Interviewer: What surface of the target does this binder cover?

Designer: The target is a thioester dehydrase from Pseudoalteromonas. The binder, a nanobody, covers a largely hydrophobic stretch of helix, a neighboring strand and the loops beside them.

Interviewer: The target sequence is: MKKLIKTQPDLLTYEKIDHSYTLSLLVPHDLDYFKGHFTDGPILAGVVQLDWAVAAICKYYNVQQPVKNVEVLKFQVVITPGIKIELLLQQKAENKYTFSYHSAKGQHASGRIIFDSLINE

The starting nanobody is: QVQLVESGGALVQPGGSLRLSCAASGFTSRISLMRWYRQAPGKEREWVAAIFTRRGIPTYEDSVKGRFTISRDDARNTVYLQMNSLKPEDTAVYYCAANRDFFGIDVYSASSVDHWGQGTQVTVSS

Structure prediction before any mutation:
Amino acid sequence: MKKLIKTQPDLLTYEKIDHSYTLSLLVPHDLDYFKGHFTDGPILAGVVQLDWAVAAICKYYNVQQPVKNVEVLKFQVVITPGIKIELLLQQKAENKYTFSYHSAKGQHASGRIIFDSLINE
Amino acid sequence: QVQLVESGGALVQPGGSLRLSCAASGFTSRISLMRWYRQAPGKEREWVAAIFTRRGIPTYEDSVKGRFTISRDDARNTVYLQMNSLKPEDTAVYYCAANRDFFGIDVYSASSVDHWGQGTQVTVSS
């Protein structure tokens, strides 16, 4: 399997308000995820959307624990190359976070990420 | 081109434990999601759990949360379902399922599955 190299969105800016982060992202046309697989135009795989959200939560909230569960996972509107998209991250509890992706086209995806707890099993 | 083979189904007593395995073979590159479904007699096939293979991220149907654990052995292309505290209502044929290049997906619906296994019978009875 060829190693994927260009795998991240471009972070344009971010804003923190209380315990929430809103990331403004550009989805580059040249992501390796878009290469070689589409006849009608590429779309960003839902597993990549989840991967980016989990990575962002770990980065901005400094989470070291593994993911225990993902709940209420929805992929609604496709994400295509070149669009600007906002990723909203919210902390709901010590080990619970939500993410959602939005653009002018509406809500693209959302979910709740539950990490292992440092306090409880 | 992808083959899924479940194993580990058995007759167990209520409260017992059982581990199912699903070995993937063939063109397994780009498998991004592996799932477990079950079908009890006279019922529709229902989603049980899934694992996103890139980071090993699990998700569970509410009735099995805390009792079932999905996990993956990347080296063997094998997914496991550890089932604890089994109840008679867990009796079903359990099916492994897989998706490649998971695009625009209802993780829960069986209609989105790319590849199915043959099933393995789990019976929980005294």
């Amino acid at each position: 399997m060829k190693k994927l190299i260009k795998t991240q969105p471009d972070l344009l800016t971010y804003e923190k308000i209380d315990h929430s982060y809103t990331l403004s992202l550009l989805v580059p046309h040249d992501l390796d995820y878009f290469k070689g697989h589409f006849t009608d135009g590429p779309i960003l795989a839902g597993v990549v959307q989840l991967d980016w959200a989990v990575a962002a939560i770990c980065k901005y909230y400094n989470v070291q624990q593994p993911v225990k569960n993902v709940e209420v996972l929805k992929f609604q509107v496709v994400i295509t190359p070149g669009i600007k998209i906002e990723l909203l991250l919210q902390q709901k509890a010590e080990n619970k976070y939500t993410f959602s992706y939005h653009s002018a086209k509406g809500q693209h995806a959302s979910g709740r990420i539950i990490f292992d707890s440092l306090i409880n099993e | 081109q992808v083959q899924l083979v479940e194993s580990g189904g058995a007759l167990v007593q209520p409260g017992g434990s059982l581990r199912l395995s699903c070995a993937a073979s063939g063109f397994t590159s780009r498998i991004s999601l592996m799932r477990w479904y079950r079908q009890a007699p006279g019922k529709e096939r229902e989603w049980v759990a899934a694992i996103f293979t890139r980071r090993g991220i699990p998700t569970y149907e509410d009735s099995v949360k805390g009792r079932f654990t999905i996990s993956r052995d990347d080296a063997r292309n094998t997914v496991y379902l550890q089932m604890n505290s089994l109840k008679p209502e867990d009796t079903a044929v359990y099916y492994c399922a897989a998706n490649r290049d998971f695009f625009g997906i209802d993780v829960y619906s069986a209609s989105s599955v790319d590849h199915w296994g043959q099933g393995t019978q789990v019976t929980v009875s005294s």

How should we read the comparisons?

Designer: Every structure and change in binding here is a computed prediction, not an experimental observation. Each round is compared with the reference, the best design so far. Numbering runs sequentially along each chain, without an antibody scheme.

Interviewer: What comes of swapping the binder's phenylalanine 52 to arginine, in CDR2?

Designer: The variant is predicted to bind much more weakly. Phe52 rests against the target's Val47, Leu50 and Leu73, a hydrophobic patch that probably tolerates a charge poorly. The variant has no reliable placement, and the start remains the reference.

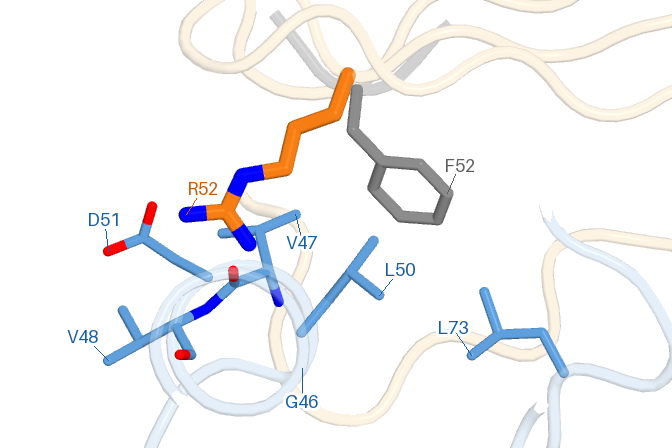
Phenylalanine 52 to arginine, overlaid on the earlier pose, with the old side chain gray, the new one orange and target residues including Val47, Leu50 and Leu73 blue. Throughout, dashed lines are the polar contacts of just the one model drawn; only those that persist from model to model count as bonds in the text.

Interviewer: And arginine 55 to lysine in CDR2, with isoleucine 105 to tryptophan in CDR3?

Designer: That pair is computed to be unfavorable and is dropped. Lys55 still touches target Asp51, but loses arginine's salt bridge to it and the contact with Val54. Trp105 reaches target Val78, while other CDR2 contacts fall away. Neither swap can be blamed alone.

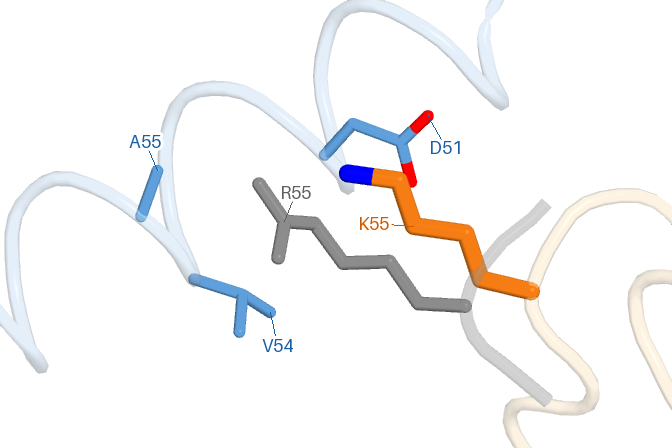
Arginine 55 to lysine, with target Asp51, Val54 and Ala55.

Interviewer: What about threonine 59 to valine, in CDR2?

Designer: It is predicted to bind more weakly, so threonine stays. Thr59 hydrogen-bonds to the backbone of target Val70. Valine is similar in size but lacks the hydroxyl, a plausible cause, though its own pose is uncertain.

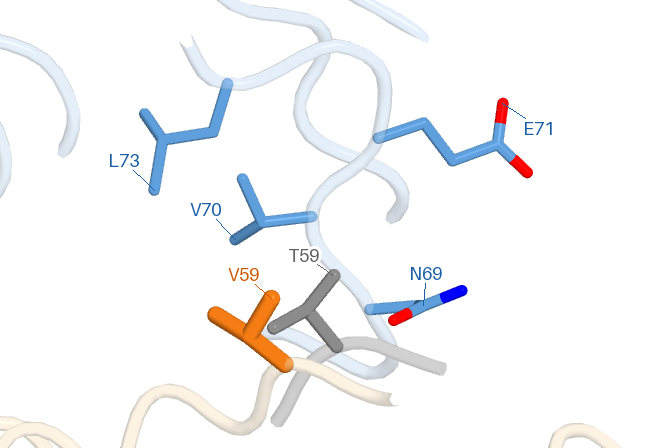
Threonine 59 to valine, with target Asn69, Val70 and Glu71.

Interviewer: How do arginine 54 to leucine, in CDR2, and isoleucine 105 to glycine fare?

Designer: Together they are computed to be favorable and become the reference. Leu54 trades a salt bridge with target Asp51 and a hydrogen bond to Tyr33 for packing against Val47, Val48 and Asp51. Where Ile105 only grazes target Phe75, Gly105 bonds to it backbone to backbone. Either change could supply the gain.

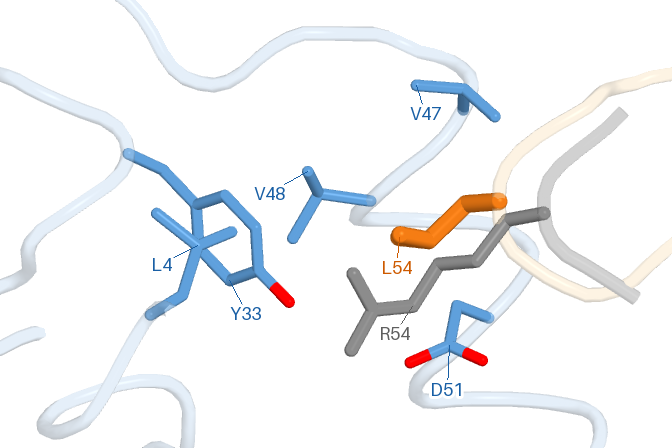
Arginine 54 to leucine, with target Tyr33, Val47, Val48 and Asp51.

Interviewer: And proline 58 to tryptophan in CDR2, with phenylalanine 103 to valine in CDR3?

Designer: This design is predicted to bind far more weakly and is set aside. Pro58 lies against target Val67 and Lys68 and shares a backbone hydrogen bond with Val70, while Phe103 touches target Ile43. Tryptophan might disrupt the strand pairing, but there is no dependable pose to show it.

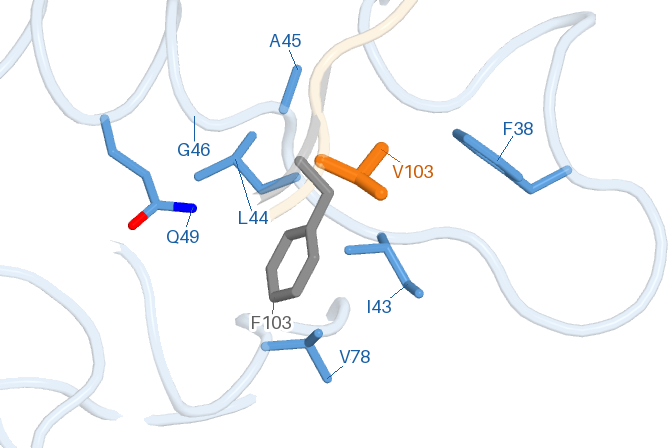
Phenylalanine 103 to valine, with target Phe38, Ile43 and Ala45.

Interviewer: What does phenylalanine 103 to glutamine do?

Designer: Predicted binding is about the same, and the reference stands. Both side chains touch target Ile43, suggesting that this contact needs no aromatic ring.

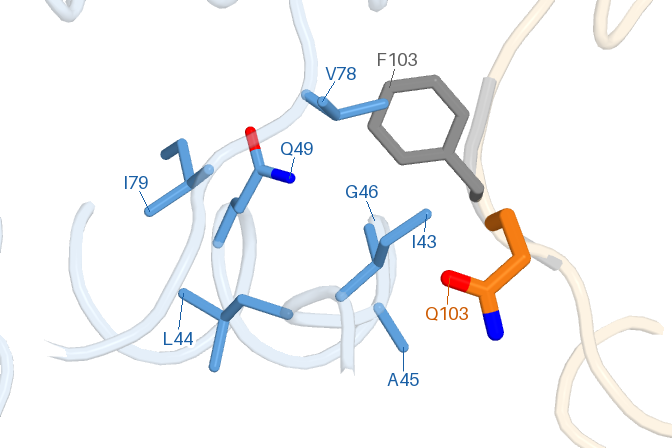
Phenylalanine 103 to glutamine, with target Ile43, Leu44 and Ala45.

Interviewer: And glycine 104 to leucine, next door in CDR3?

Designer: The nanobody is predicted to bind more tightly, and Leu104 joins the reference. Glycine scarcely reaches target Phe75, whereas leucine settles against Gln76 and Val78, probably burying more of that target loop.

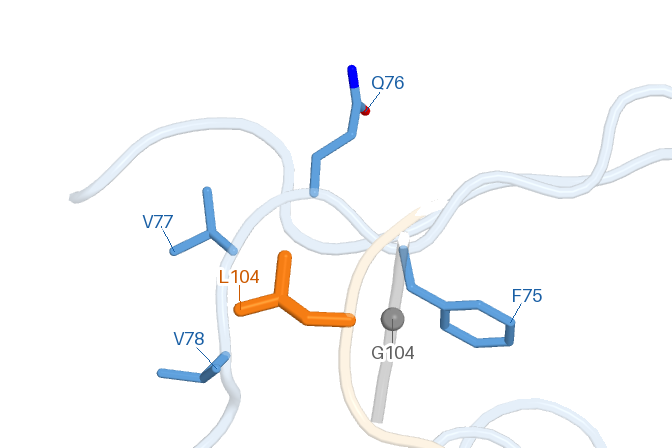
Glycine 104 to leucine, with target Phe75, Gln76, Val77 and Val78.

Interviewer: With Leu104 present, what about phenylalanine 103 to glutamine?

Designer: It is computed to be roughly neutral and is not kept. Phe103 now contacts target Ile43, Leu44 and Ala45. Glutamine touches only Ile43 but hydrogen-bonds to its backbone, which may offset the lost packing.

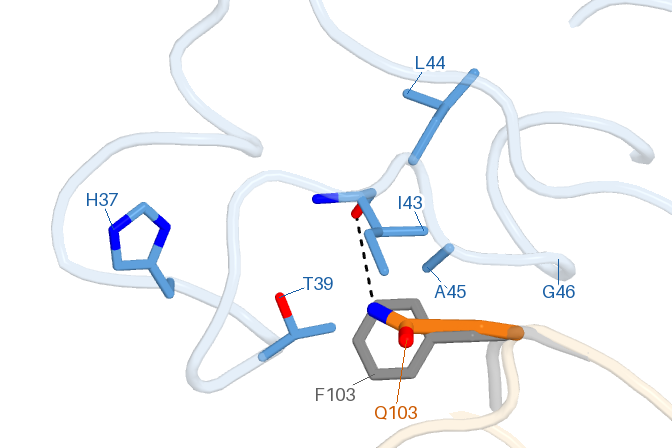
Phenylalanine 103 to glutamine, with target His37, Ile43, Leu44 and Ala45.

Interviewer: What follows from threonine 59 to tryptophan, with aspartate 101 to histidine in CDR3?

Designer: The pair is computed to be strongly unfavorable, so both are discarded. In the reference, Asp101 touches target His37 and Thr59 bonds to target Val70. The variant cannot be placed with confidence. Like valine, tryptophan removes the hydroxyl, but histidine may contribute too.

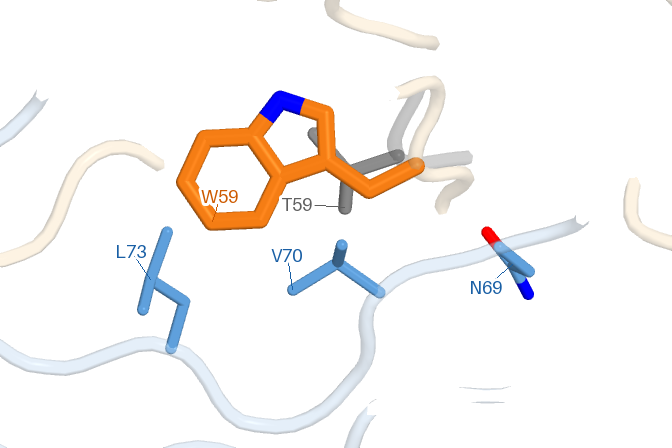
Threonine 59 to tryptophan, with target Asn69, Val70 and Leu73.

Interviewer: And leucine 54 to glycine, with phenylalanine 102 to tyrosine in CDR3?

Designer: That variant is predicted to bind much more weakly, and the reference holds. Gly54 gives up leucine's packing against target Val47 and Val48 and only brushes Asp51. Tyr102 keeps the contact with target Phe75 but lacks the backbone hydrogen bond to Gly46. Either loss could matter.

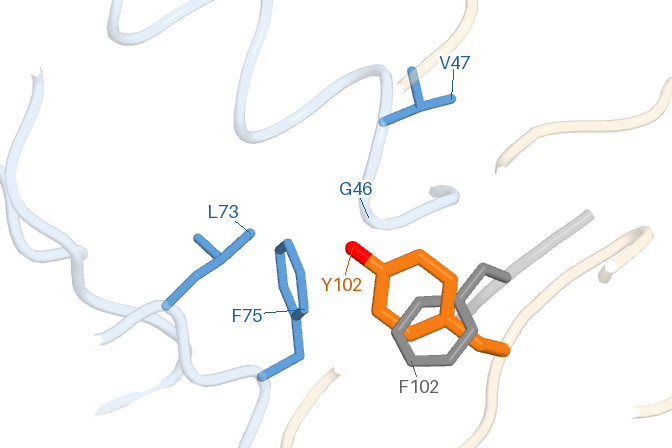
Phenylalanine 102 to tyrosine, with target Gly46, Val47 and Phe75.

Interviewer: What about valine 107 to phenylalanine, in CDR3?

Designer: The swap is computed to be unfavorable, so this round leaves valine in place. The side chain's contact shifts from target Phe75 to Leu73. Both are hydrophobic partners, so the contacts alone do not explain the decline.

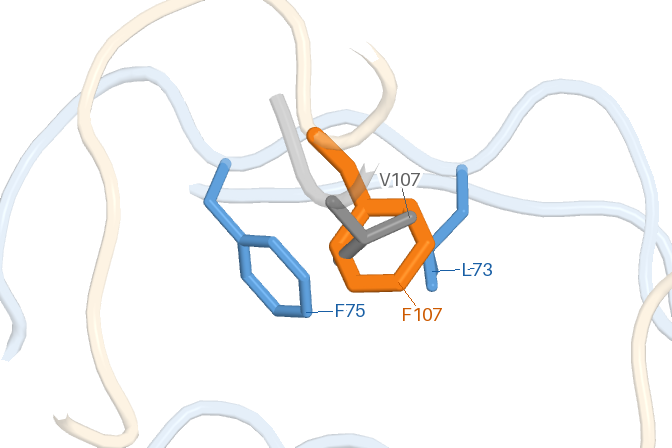
Valine 107 to phenylalanine, with target Leu73 and Phe75.

Interviewer: And serine 29 to alanine in CDR1, with phenylalanine 103 to glutamine?

Designer: Computed binding hardly changes, and neither is adopted. Ser29 has no stable partner, and alanine merely skims target Met1. Gln103 keeps target Ile43 but loses Leu44 and Ala45, while the binder's Val107 picks up target Leu73.

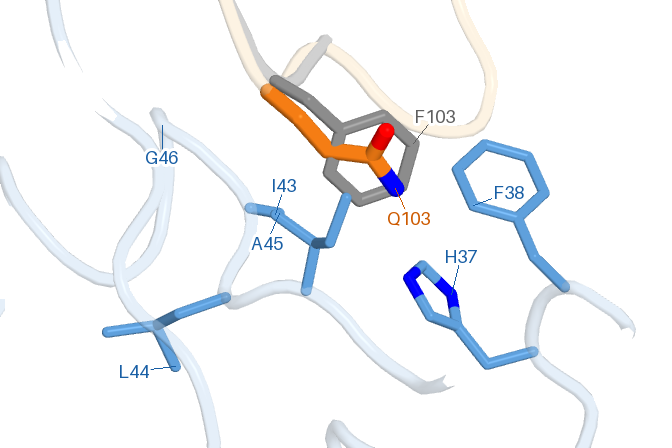
Phenylalanine 103 to glutamine, with target Phe38, Ile43, Leu44 and Ala45.

Interviewer: How about arginine 55 to phenylalanine, with phenylalanine 102 to methionine?

Designer: The result is predicted to bind far more weakly and is dropped. Phenylalanine cannot replace Arg55's salt bridge with target Asp51, and methionine removes the ring that meets target Phe75. Both are possible causes, since no trustworthy pose emerges.

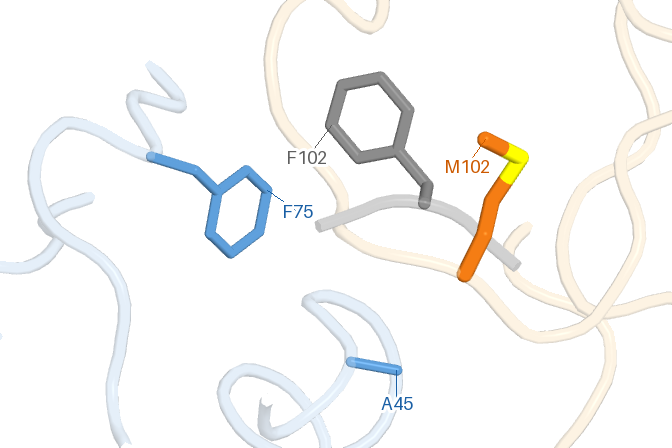
Phenylalanine 102 to methionine, overlaid on the earlier pose, with target Ala45 and Phe75.

Interviewer: What does serine 32 to phenylalanine do in CDR1?

Designer: It is computed to be highly unfavorable, so serine stays. Ser32 sits against target Val47, whereas phenylalanine finds no lasting contact, and framework Tyr60 loses its packing with target Asn69. The ring may be too large to fit.

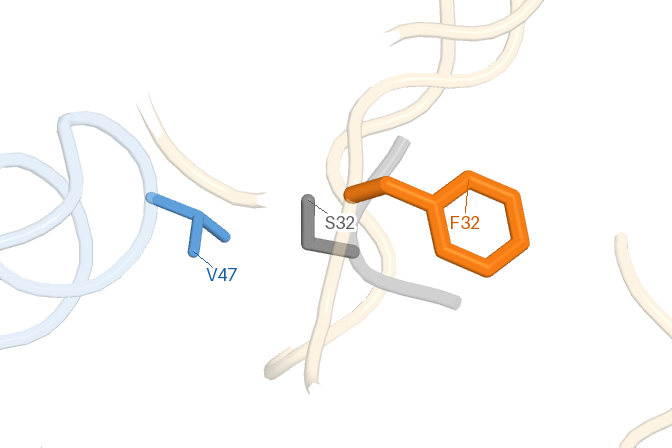
Serine 32 to phenylalanine, with target Val47.

Interviewer: And phenylalanine 52 to isoleucine, with glycine 105 to isoleucine?

Designer: With both, the nanobody is predicted to bind much more weakly, and neither carries forward. Ile52 keeps target Val47 and Leu50 but misses Leu73, and Ile105 loses the backbone bond to target Phe75. The binder's Ser32 and Val107 also lose contacts, so the damage looks distributed.

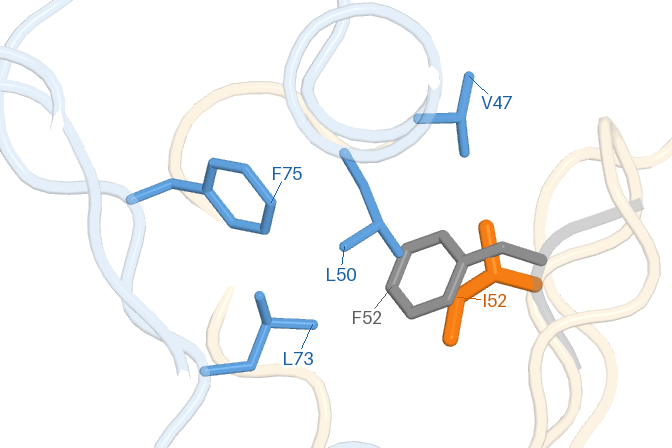
Phenylalanine 52 to isoleucine, with target Val47, Leu50 and Leu73.

Interviewer: What about phenylalanine 103 to glutamine, with valine 107 to phenylalanine?

Designer: This pair is predicted to bind more tightly and becomes the reference. Gln103 keeps target Ile43 and Ala45, and Phe107 meets target Leu73 in place of Phe75. The binder's Asp101 gains target Ala45, and its Tyr108 hydrogen-bonds to the backbone of target Val72, though Ile57 loses target Val70. Separately, on the same reference, the swaps are computed to be neutral and unfavorable, respectively, so CDR3 may settle differently with both.

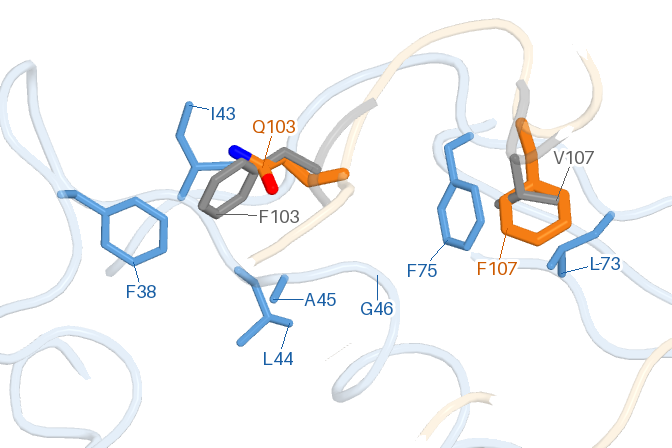
Phenylalanine 103 to glutamine and valine 107 to phenylalanine, with target Ile43, Ala45, Leu73 and Phe75.

Interviewer: And glycine 105 to serine?

Designer: That swap is computed to be strongly unfavorable, so glycine remains. The backbone bond to target Phe75 disappears, along with contacts to Ala45 and the bond to Val72, despite some new packing elsewhere. Isoleucine and tryptophan also lack the Phe75 bond, suggesting that it needs glycine's small size or backbone freedom.

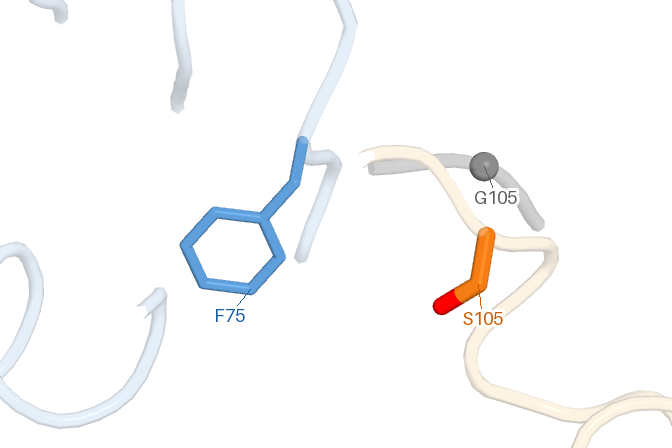
Glycine 105 to serine, with target Phe75.

Interviewer: How do serine 29 to leucine and glutamine 103 to tyrosine fare?

Designer: The variant is predicted to bind far more weakly and is not kept. Position 29 still has no stable contact. Tyr103 loses target Ile43 and hardly reaches Ala45, and the binder's Ser32 and Asp101 lose their packing. That points toward tyrosine, but this round does not isolate it.

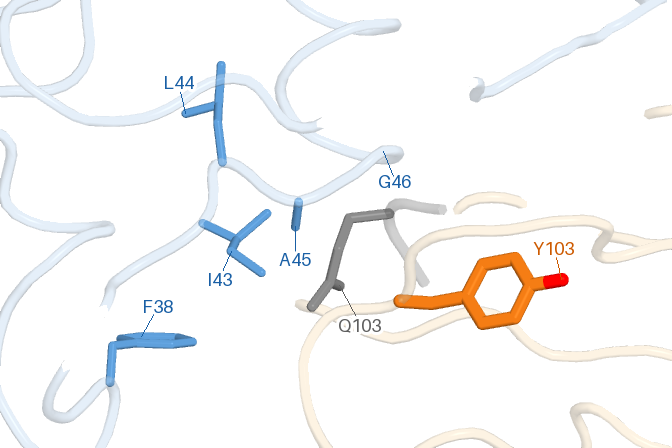
Glutamine 103 to tyrosine, with target Phe38, Ile43 and Ala45.

Interviewer: Which design is best overall?

Designer: The one carrying Leu54, Gln103, Leu104, Gly105 and Phe107. It is predicted to bind much more tightly than the start, with a confidently modelled interface.

Its sequence is: QVQLVESGGALVQPGGSLRLSCAASGFTSRISLMRWYRQAPGKEREWVAAIFTLRGIPTYEDSVKGRFTISRDDARNTVYLQMNSLKPEDTAVYYCAANRDFQLGDFYSASSVDHWGQGTQVTVSS

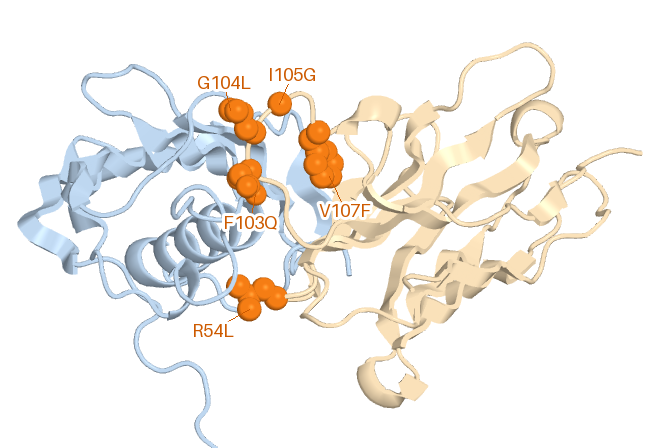
The whole final complex, with the target pale blue, the binder pale orange and the side chains that differ from the start as orange spheres.

Interviewer: So what does this target want from a binder?

Designer: Over the target helix, the predictions favor hydrophobic packing from the binder's Phe52, Leu54 and Ile57, a small residue at 32, and Arg55 paired with target Asp51. Along the strand, they favor hydrogen bonds to target Val70 from Pro58's backbone and Thr59's hydroxyl.

In CDR3, they favor Phe102 against target Gly46 and Phe75, leucine at 104 to cover target Gln76 through Val78, and glycine at 105 for the backbone bond to Phe75. Position 103 accepts phenylalanine or glutamine, but Phe107 is favored only alongside the glutamine.

The predictions argue most directly against a charge at 52, bulk at 32, losing the hydroxyl at 59 and adding a side chain at 105. Warnings about 54, 55, 58, 101, 102 and tyrosine at 103 are less certain, because they rest on paired swaps.